# Designing a nanobody against an actinomycete cupin

The target is a cupin domain-containing protein from Actinomycetes, possibly one domain of a longer chain. The site covers several strands and their neighboring loops.

Target sequence: MQITRSSVATVKGPADWFTGDVYIDAVAAAPDPSRVSANLVHFMPGARTHWHRHPLSQTVFVTEGVGLCQRRGGPVEVIRPGDRVLFEAYEEHWHGAAPDRLMVHLAINEGDEHHAVVHWGEPVTDDEYRAEPAG

Starting nanobody (VHH): QVQLVESGGGLVQPGGSLRLSCAASGFTFGFYNMNWYRQVPGQGLEWVTSIDVLGDTYYADSVKGRFTVSRDNPKSTVSLQMNSLKPEDTGVYYCMARNWLSSDDKHWGQGTQVTVSS

Predicted structure:
Amino acid sequence: MQITRSSVATVKGPADWFTGDVYIDAVAAAPDPSRVSANLVHFMPGARTHWHRHPLSQTVFVTEGVGLCQRRGGPVEVIRPGDRVLFEAYEEHWHGAAPDRLMVHLAINEGDEHHAVVHWGEPVTDDEYRAEPAG
Amino acid sequence: QVQLVESGGGLVQPGGSLRLSCAASGFTFGFYNMNWYRQVPGQGLEWVTSIDVLGDTYYADSVKGRFTVSRDNPKSTVSLQMNSLKPEDTGVYYCMARNWLSSDDKHWGQGTQVTVSS
């Protein structure tokens, strides 16, 4: 049993993967031989991932604020604390904060046998981001 | 340039101790899980131990209780204290860094020889 106290430094998410300001805390770091990782991801208002997909799956669990997510070809969906989103293998998607609210979620990722976790695509455009959410 | 340089290997008698060190440069050390692997004569590459970006430690069953991994992020180093060494611990020990956010981003050191014999 190992207890890590909350003194680990927060990392700013790189612009190659995110639009807007995103900050990331490690929760499970997927060291060898494990291929499972988890992060607490803090999206400032308007911030979001680029379009991306996973060779396996990604699970997102919302802990704070108001988020948005979308799969390629689907509508923008609103996500709130307590909601869980499963992005299936190779399903292109994005997620982020609403325009006027921050959002925090736990992300659980799985690496394949070659340690590939994610394939990053293009930024989510303002028009895509501002599309009217379903519901 | 990314570099990982291992040191501290040598010849030691069974039951002895060695401390390996791996000095890293050319990347942001705190973004990387640090790993020790070994190439054992007549066997493939074997995972030995890891220390992640949170400081949590992980050990192969064959080394639990005998080996201790640690990291010093300000100095960009990872260390492996090896106690109660056995002849089967003989091999070339490699340091490997893997980005915790992008696990296909990895770097290997050149290795350091550890020989346990009487």
């Amino acid at each position: 049993m190992q207890i890590t106290r909350s003194s680990v430094a927060t990392v700013k998410g790189p612009a190659d993967w995110f639009t807007g300001d995103v900050y990331i805390d490690a929760v499970a770091a997927a060291p060898d031989p494990s291929r499972v990782s988890a992060n607490l991801v803090h999206f400032m208002p308007g911030a979001r991932t680029h379009w991306h997909r996973h060779p396996l799956s990604q699970t997102v669990f919302v802990t704070e604020g108001v988020g948005l997510c979308q799969r390629r070809g689907g509508p923008v969906e609103v996500i709130r604390p307590g909601d869980r989103v499963l992005f299936e293998a190779y399903e292109e998607h994005w997620h982020g904060a609403a325009p006027d609210r921050l959002m925090v979620h736990l992300a659980i990722n799985e690496g394949d046998e070659h340690h590939a976790v994610v394939h990053w695509g293009e930024p989510v455009t303002d028009d895509e981001y501002r599309a009217e959410p379903a519901g | 340039q990314v570099q990982l340089v291992e040191s501290g290997g040598g010849l030691v008698q069974p039951g002895g101790s060695l401390r390996l060190s791996c000095a890293a440069s050319g990347f942001t050390f705190g973004f990387y899980n640090m790993n020790w692997y070994r190439q054992v004569p007549g066997q493939g590459l074997e995972w030995v131990t890891s220390i992640d970006v949170l400081g949590d430690t992980y050990y192969a069953d064959s080394v639990k209780g005998r080996f201790t991994v640690s990291r010093d992020n300000p100095k960009s180093t990872v260390s492996l204290q090896m106690n109660s060494l056995k002849p089967e611990d003989t091999g070339v020990y490699y340091c490997m860094a893997r980005n915790w956010l992008s696990s296909d981003d990895k770097h290997w050191g050149q290795g350091t020889q550890v020989t346990v014999s009487s």

All structures and binding outcomes here are computed predictions, with no experiments behind them. Numbering runs sequentially along each chain, not by an antibody scheme. Target residues are labelled as such, and all others are the nanobody's. Each design is built on and compared with the current lead, the best so far, and its mutations carry forward only if it takes over that role.

## The CDR loops across the site

The first design changes Asp52 to Leu and Leu54 to Val in CDR2. Asp52 lies against target Ala29 and Pro31, and Leu54 against target Val8 and Ala26. Predicted affinity falls. No reliable binding pose emerges, so contacts cannot show which mutation is responsible.

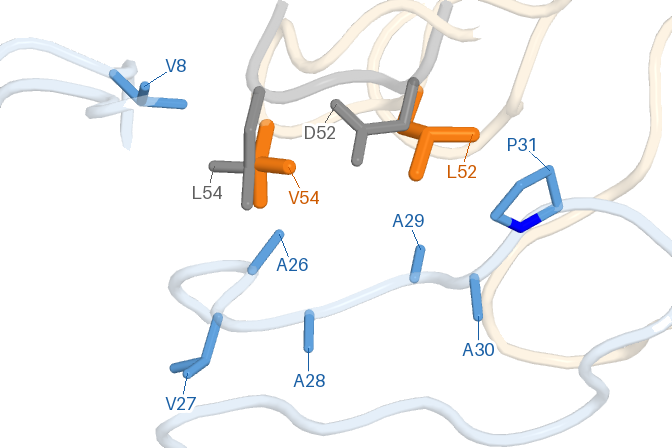
Asp52 to Leu and Leu54 to Val near target Val8, Ala26, Ala29 and Pro31, with old side chains gray, new ones orange and target residues blue. Only one of the repeated predictions is pictured each time, with dashes for its possible hydrogen bonds; the text goes by what most predictions agree on, which may be fewer bonds.

In CDR3, Leu101 to Thr is paired with Ser103 to His. The leucine touches target Trp17, while the serine hydrogen-bonds to the backbone of target His115. The calculation disfavors the pair and cannot place the nanobody confidently, leaving the cause open.

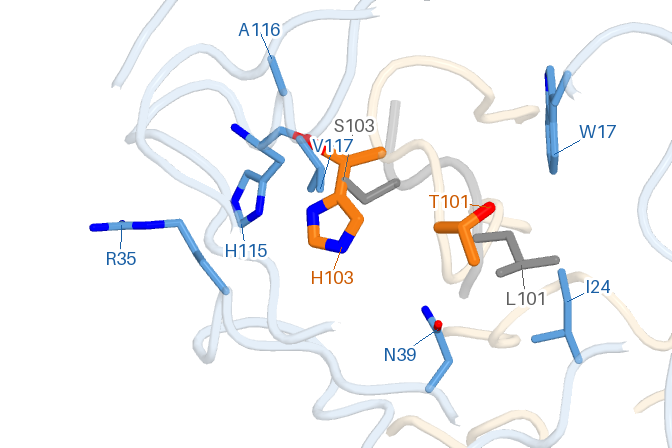
Leu101 to Thr and Ser103 to His near target Trp17 and His115.

Next come Phe31 to Leu in CDR1 and Asp56 to Ser in CDR2. Phe31 rests on target Val11, and Asp56 touches target Gln2 and hydrogen-bonds to target Thr4. Predicted affinity is about unchanged. Leu31 keeps the contact while Ser56 only grazes its neighbors, suggesting that the hydrogen bond is dispensable.

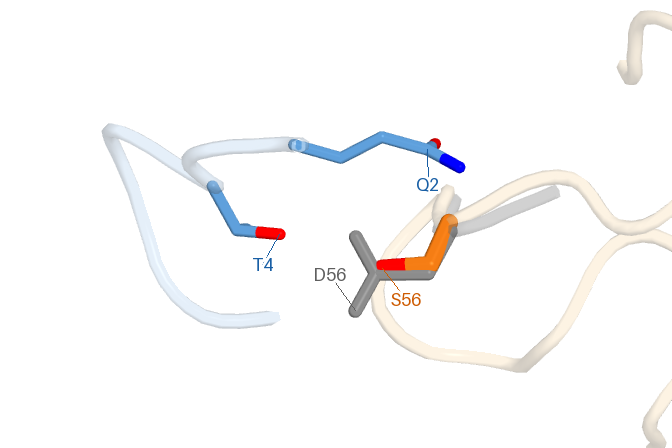
Asp56 to Ser beside target Gln2 and Thr4.

Phe31 to Ser and Leu101 to Phe alter the residues touching target Val11 and Trp17, respectively. The combination is predicted to be tolerated, without gain. Ser31 makes no lasting contact, and Phe101 stays on target Trp17. Either Phe31 contributes little or the mutations offset each other.

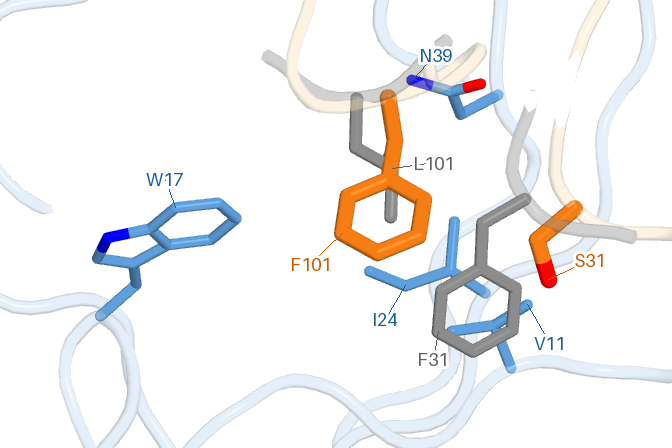
Phe31 to Ser and Leu101 to Phe near target Val11 and Trp17.

Another design combines Asp56 to Leu, at the contact with target Gln2 and Thr4, and Leu101 to Ile, against target Trp17. The modelled interaction holds steady. Leu56 touches target Gln2, and Ile101 reaches target Trp17 and Ile24. Position 101 appears to accept several large hydrophobic shapes.

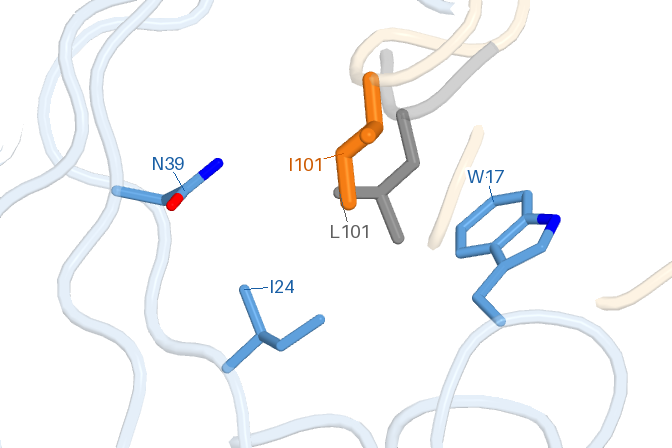
Leu101 to Ile among target Trp17, Ile24 and Asn39.

## CDR3 around target His115 and Ala26

Ser103 to Leu, made alone, replaces the residue that hydrogen-bonds to the backbone of target His115. Predicted affinity rises, and this design becomes the current lead. Leu103 nestles among target Ala30, Arg35, His115 and Val117, while Trp100 gains a contact with target Ser37. Burying a branched hydrocarbon here is probably worth more than the lost hydrogen bond.

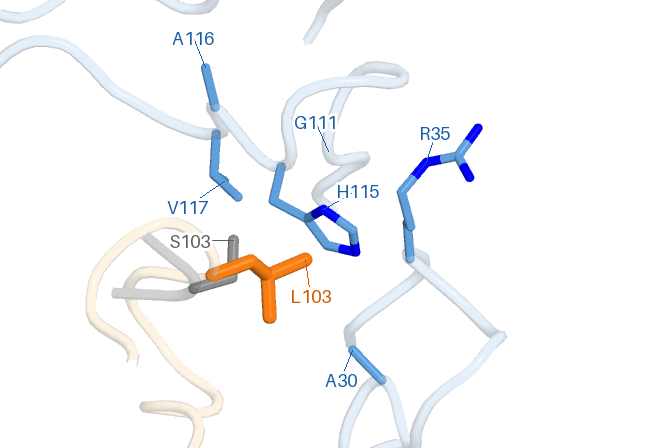
Ser103 to Leu among target Ala30, Arg35, His115 and Val117.

Leu103 to Tyr puts a ring in that same pocket, alongside Asn35 to Lys at a CDR1 contact with target Asp32. The modelled interaction gets weaker. Tyr103 retains only target His115. Lys35 forms a salt bridge with target Asp32, but Tyr37 and Arg98 lose their bonds to that aspartate. The ring may fit poorly, though the two effects cannot be separated.

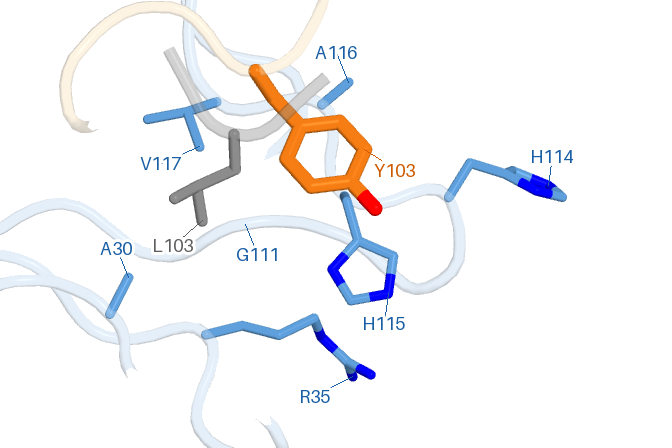
Leu103 to Tyr near target Ala30, Arg35, His115 and Val117.

The next pair is Asp56 to Gln and Trp100 to Phe. In the current lead, Asp56 touches target Gln2, and Trp100 spans target Ile24, Ala26, Ala29, Ser37 and Asn39. The design is favored by the calculation, so both mutations carry forward. Gln56 only brushes the target, and Phe100 sits on target Ala26 and Ala29. A smaller ring might settle more easily over the alanines, but the reduced contacts do not explain the gain, and neither mutation is tested alone.

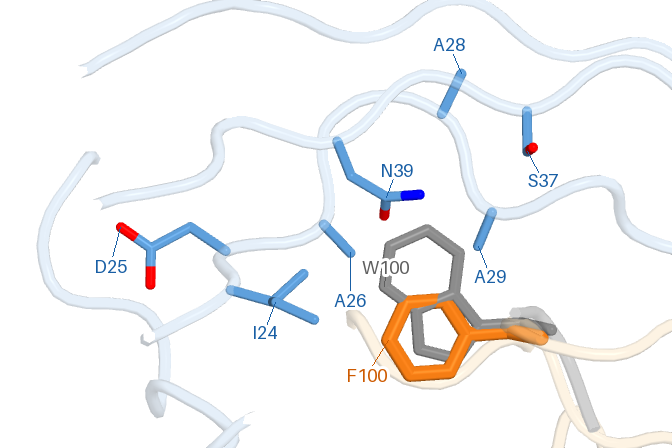
Trp100 to Phe over target Ile24, Ala26, Ala29, Ser37 and Asn39.

Leu103 to Ala shortens the side chain lying among target Ala30, Arg35, His115 and Val117. Predicted affinity decreases. Ala103 reaches only target His115, and Asn33 and Asp104 lose hydrogen bonds to the target backbone. This suggests that leucine both fills the pocket and steadies nearby contacts.

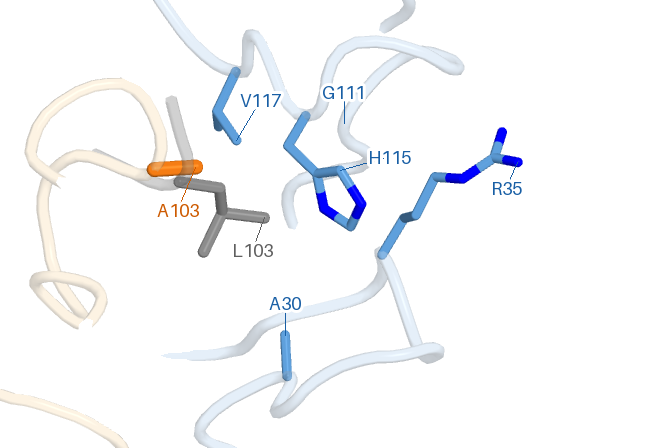
Leu103 to Ala among target Ala30, Arg35, His115 and Val117.

## The target's Asp32 loop and the CDR2 face

Met96 to Arg introduces a positive charge at the base of CDR3, where methionine scarcely reaches target Asp32. The mutation is predicted to be damaging. Arg96 does form a salt bridge with that aspartate, while Asp104 shifts its packing from target His115 to Ala116. The bridge may not repay the cost of taking a bulky charged group out of water.

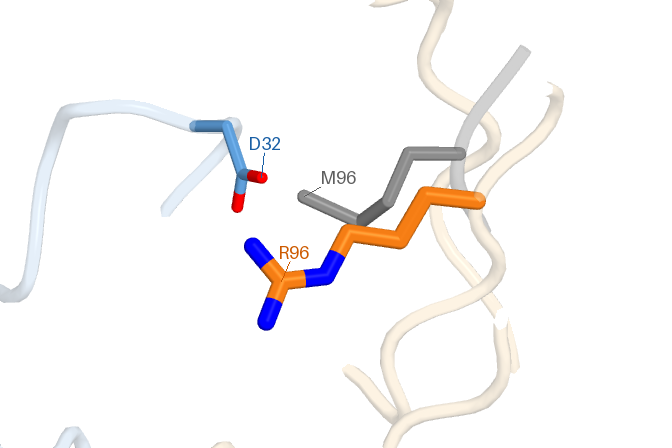
Met96 to Arg beside target Asp32.

Ser50 to Tyr changes a CDR2 residue that hydrogen-bonds to the backbone of target Asp32. Predicted affinity falls sharply. Tyr50 keeps that bond and touches target Pro31, but Asn33, Asn35 and Tyr37 all lose interactions with the same loop. The large ring probably crowds this closely fitted region.

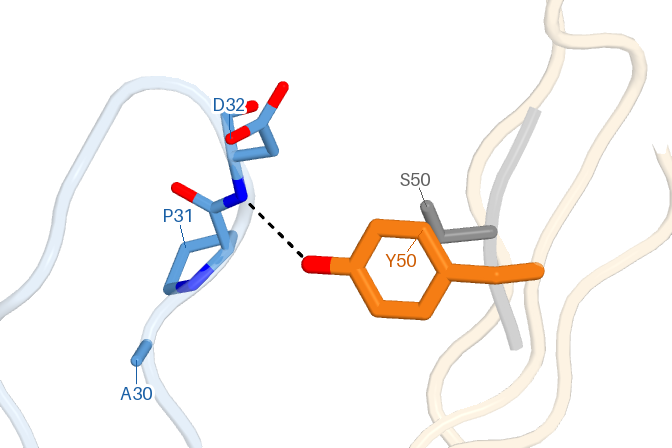
Ser50 to Tyr beside target Ala30, Pro31 and Asp32.

Asp52 to Arg reverses a charge against target Ala29, while Leu103 to Val changes the residue among target Ala30, Arg35, His115 and Val117. The calculation strongly disfavors this design. With no dependable pose, crowding at 52 and underfilling at 103 remain guesses.

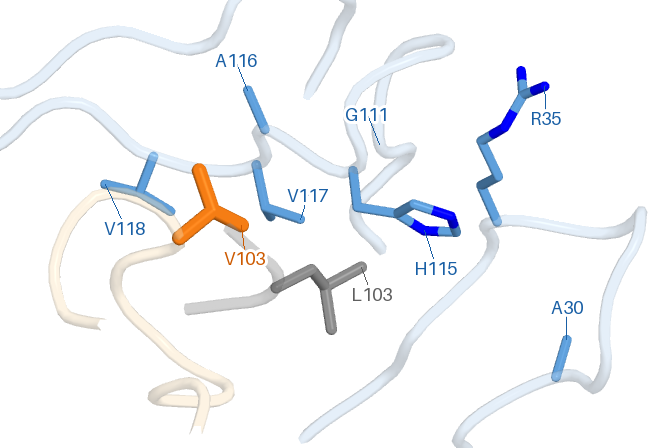
Leu103 to Val near target Ala30, Arg35, His115 and Val117.

Within CDR2, Leu54 to Trp accompanies Tyr58 to Phe. Leu54 contacts target Val8 and Ala26, and Tyr58 leans on target Pro31. The modelled interaction gets much weaker, and the binding orientation becomes uncertain. Tryptophan may be too large, but the missing tyrosine hydroxyl could also matter.

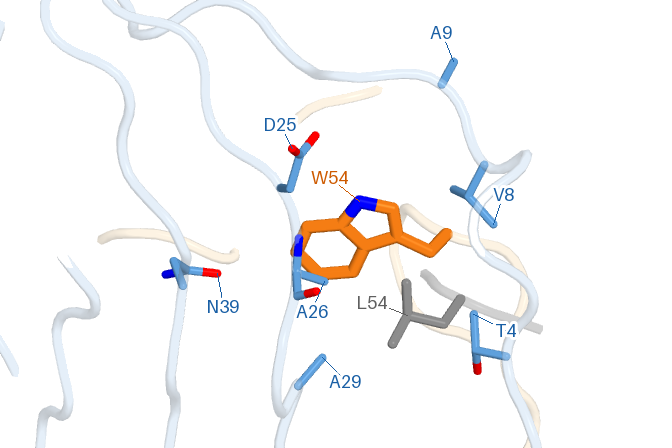
Leu54 to Trp near target Thr4, Val8 and Ala26.

## CDR1 and its neighbors around target Val11, Trp17 and Ala26

Phe31 to Leu and Asn35 to Lys now appear together, at the contacts with target Val11 and Asp32, respectively. Predicted affinity increases, making this the current lead. Leu31 touches target Val11, Pro14, Trp17 and Ile24, and Lys35 forms a salt bridge with target Asp32. Val53, Gln56 and Asn99 gain contacts, while Asn33, Tyr37 and Trp47 lose some.

Broader hydrophobic packing and charge pairing could both contribute. Each mutation appears in an earlier design that brings no gain, so their value may depend on the surrounding residues.

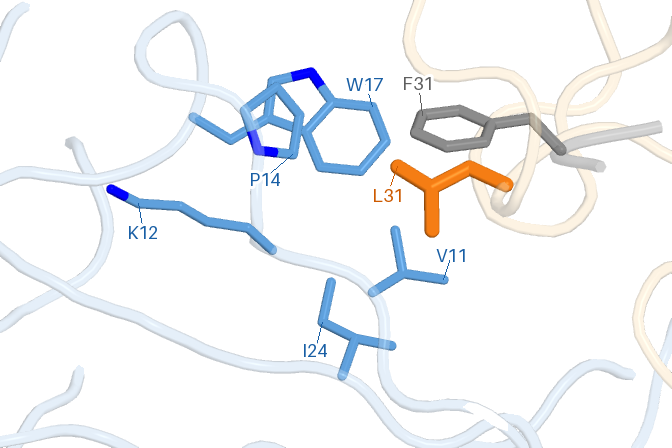
Phe31 to Leu among target Val11, Pro14, Trp17 and Ile24.

Asn33 to Asp is combined with Val53 to Ile. Asn33 hydrogen-bonds to the backbone of target Ala29, and Val53 rests on target Ala26. The pair is predicted to be very damaging. Ile53 keeps its contact, but Asp33 loses the bond, Leu31 parts from target Trp17 and Ile24, and Phe100 loses a backbone hydrogen bond to target Ser37. Aspartate lacks asparagine's side-chain donor, a plausible cause, although added bulk at 53 may contribute.

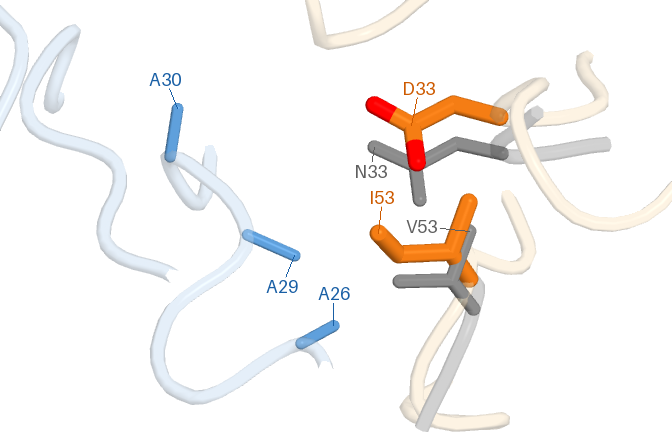
Asn33 to Asp and Val53 to Ile near target Ala26, Ala29 and Ala30.

Asp52 to Ser with Val53 to Ile changes the residues against target Ala29 and Ala26, respectively. Predicted affinity decreases steeply. Ser52 hardly reaches its alanine, while Ile53 stays in contact. Leu54 gains interactions, but Leu31, Gln56 and Phe100 lose some. Both Ile53 designs loosen Leu31, hinting that the extra carbon shifts the nanobody, though neither isolates it.

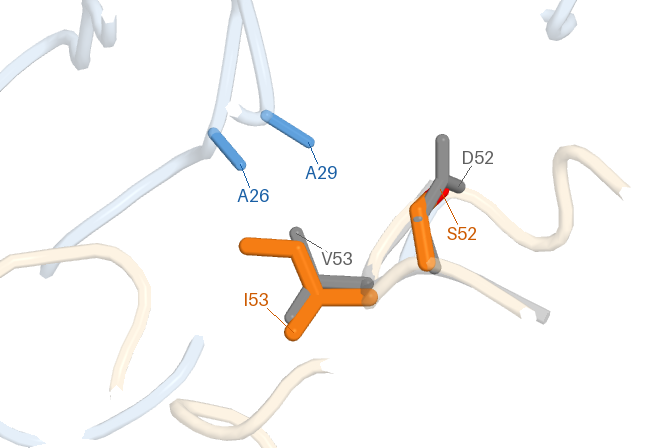
Asp52 to Ser and Val53 to Ile beside target Ala26 and Ala29.

In CDR3, Leu101 to Lys comes with Ser102 to Gly. Leu101 now touches target Trp17, Ile24 and Asn39, while Ser102 skims target Trp17, Val117 and Val118. The design is heavily disfavored by the calculation. Lys101 keeps only target Trp17, and Phe100 and Leu103 also lose contacts. A charge probably suits this largely hydrophobic patch poorly, and glycine may loosen the loop.

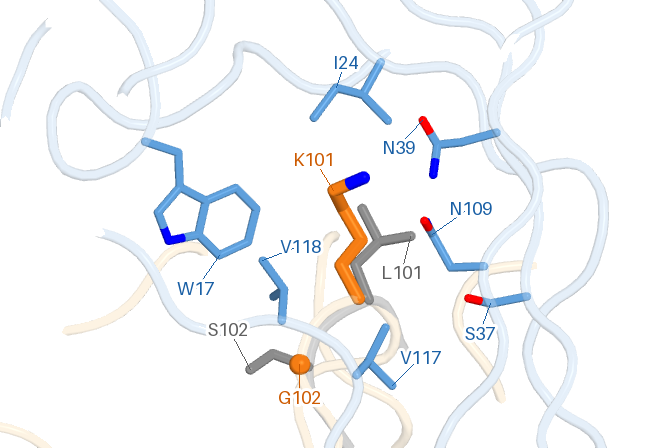
Leu101 to Lys and Ser102 to Gly near target Trp17, Ile24, Asn39 and Val117.

Gly30 to Ala and Val53 to Phe enlarge a CDR1 residue that grazes target Val11 and a CDR2 residue resting on target Ala26. Predicted affinity falls a long way, and no trustworthy pose remains to explain it. Limited room at 53 would fit the isoleucine designs too, but the glycine's flexibility may also matter.

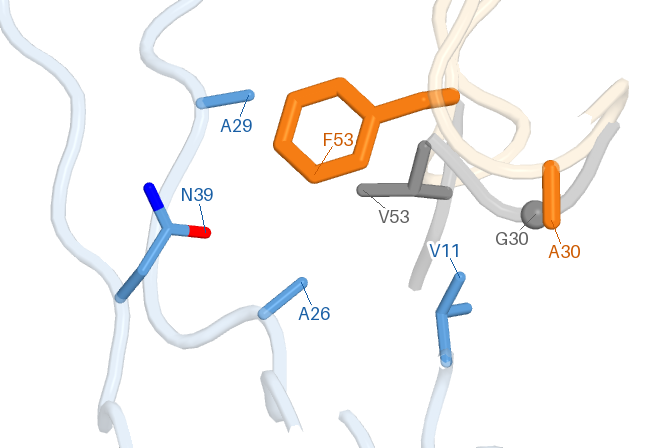
Gly30 to Ala and Val53 to Phe near target Val11, Ala26 and Ala29.

## The interface as a whole

The best design carries Phe31 to Leu, Asn35 to Lys, Asp56 to Gln, Trp100 to Phe and Ser103 to Leu. Its modelled interaction is far stronger than the starting nanobody's, and its interface is predicted with confidence.

Final sequence: QVQLVESGGGLVQPGGSLRLSCAASGFTFGLYNMKWYRQVPGQGLEWVTSIDVLGQTYYADSVKGRFTVSRDNPKSTVSLQMNSLKPEDTGVYYCMARNFLSLDDKHWGQGTQVTVSS

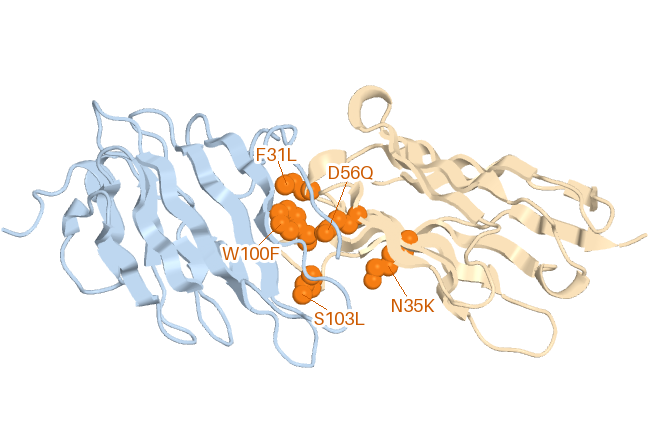
The final complex, with the target pale blue, the nanobody pale orange and the mutated side chains as orange spheres.

The predictions favor hydrophobic side chains of well-matched size. The clearest case is Leu103, in the pocket between target Ala30, Arg35, His115 and Val117, where single mutations place leucine ahead of serine and alanine. Phe100 covers the target's alanine-rich strand, Leu31 and Leu101 share target Trp17 and Ile24, and Val53 and Leu54 meet target Ala26, though the evidence for these comes from paired mutations.

Polar contacts complete the favored interface. Asn33 bonds to the backbone of target Ala29, Lys35 pairs with target Asp32, and the backbones of Thr57, Phe100 and Asp104 bond to target Gln2, Ser37 and His115, respectively. Position 56 seems to accept varied side chains.

The calculations argue against tyrosine at 50 and arginine at 96, despite the latter's salt bridge. Less directly, they favor keeping Asn33, Asp52 and Leu54, adding no bulk at 53, and avoiding polar or charged side chains at 101.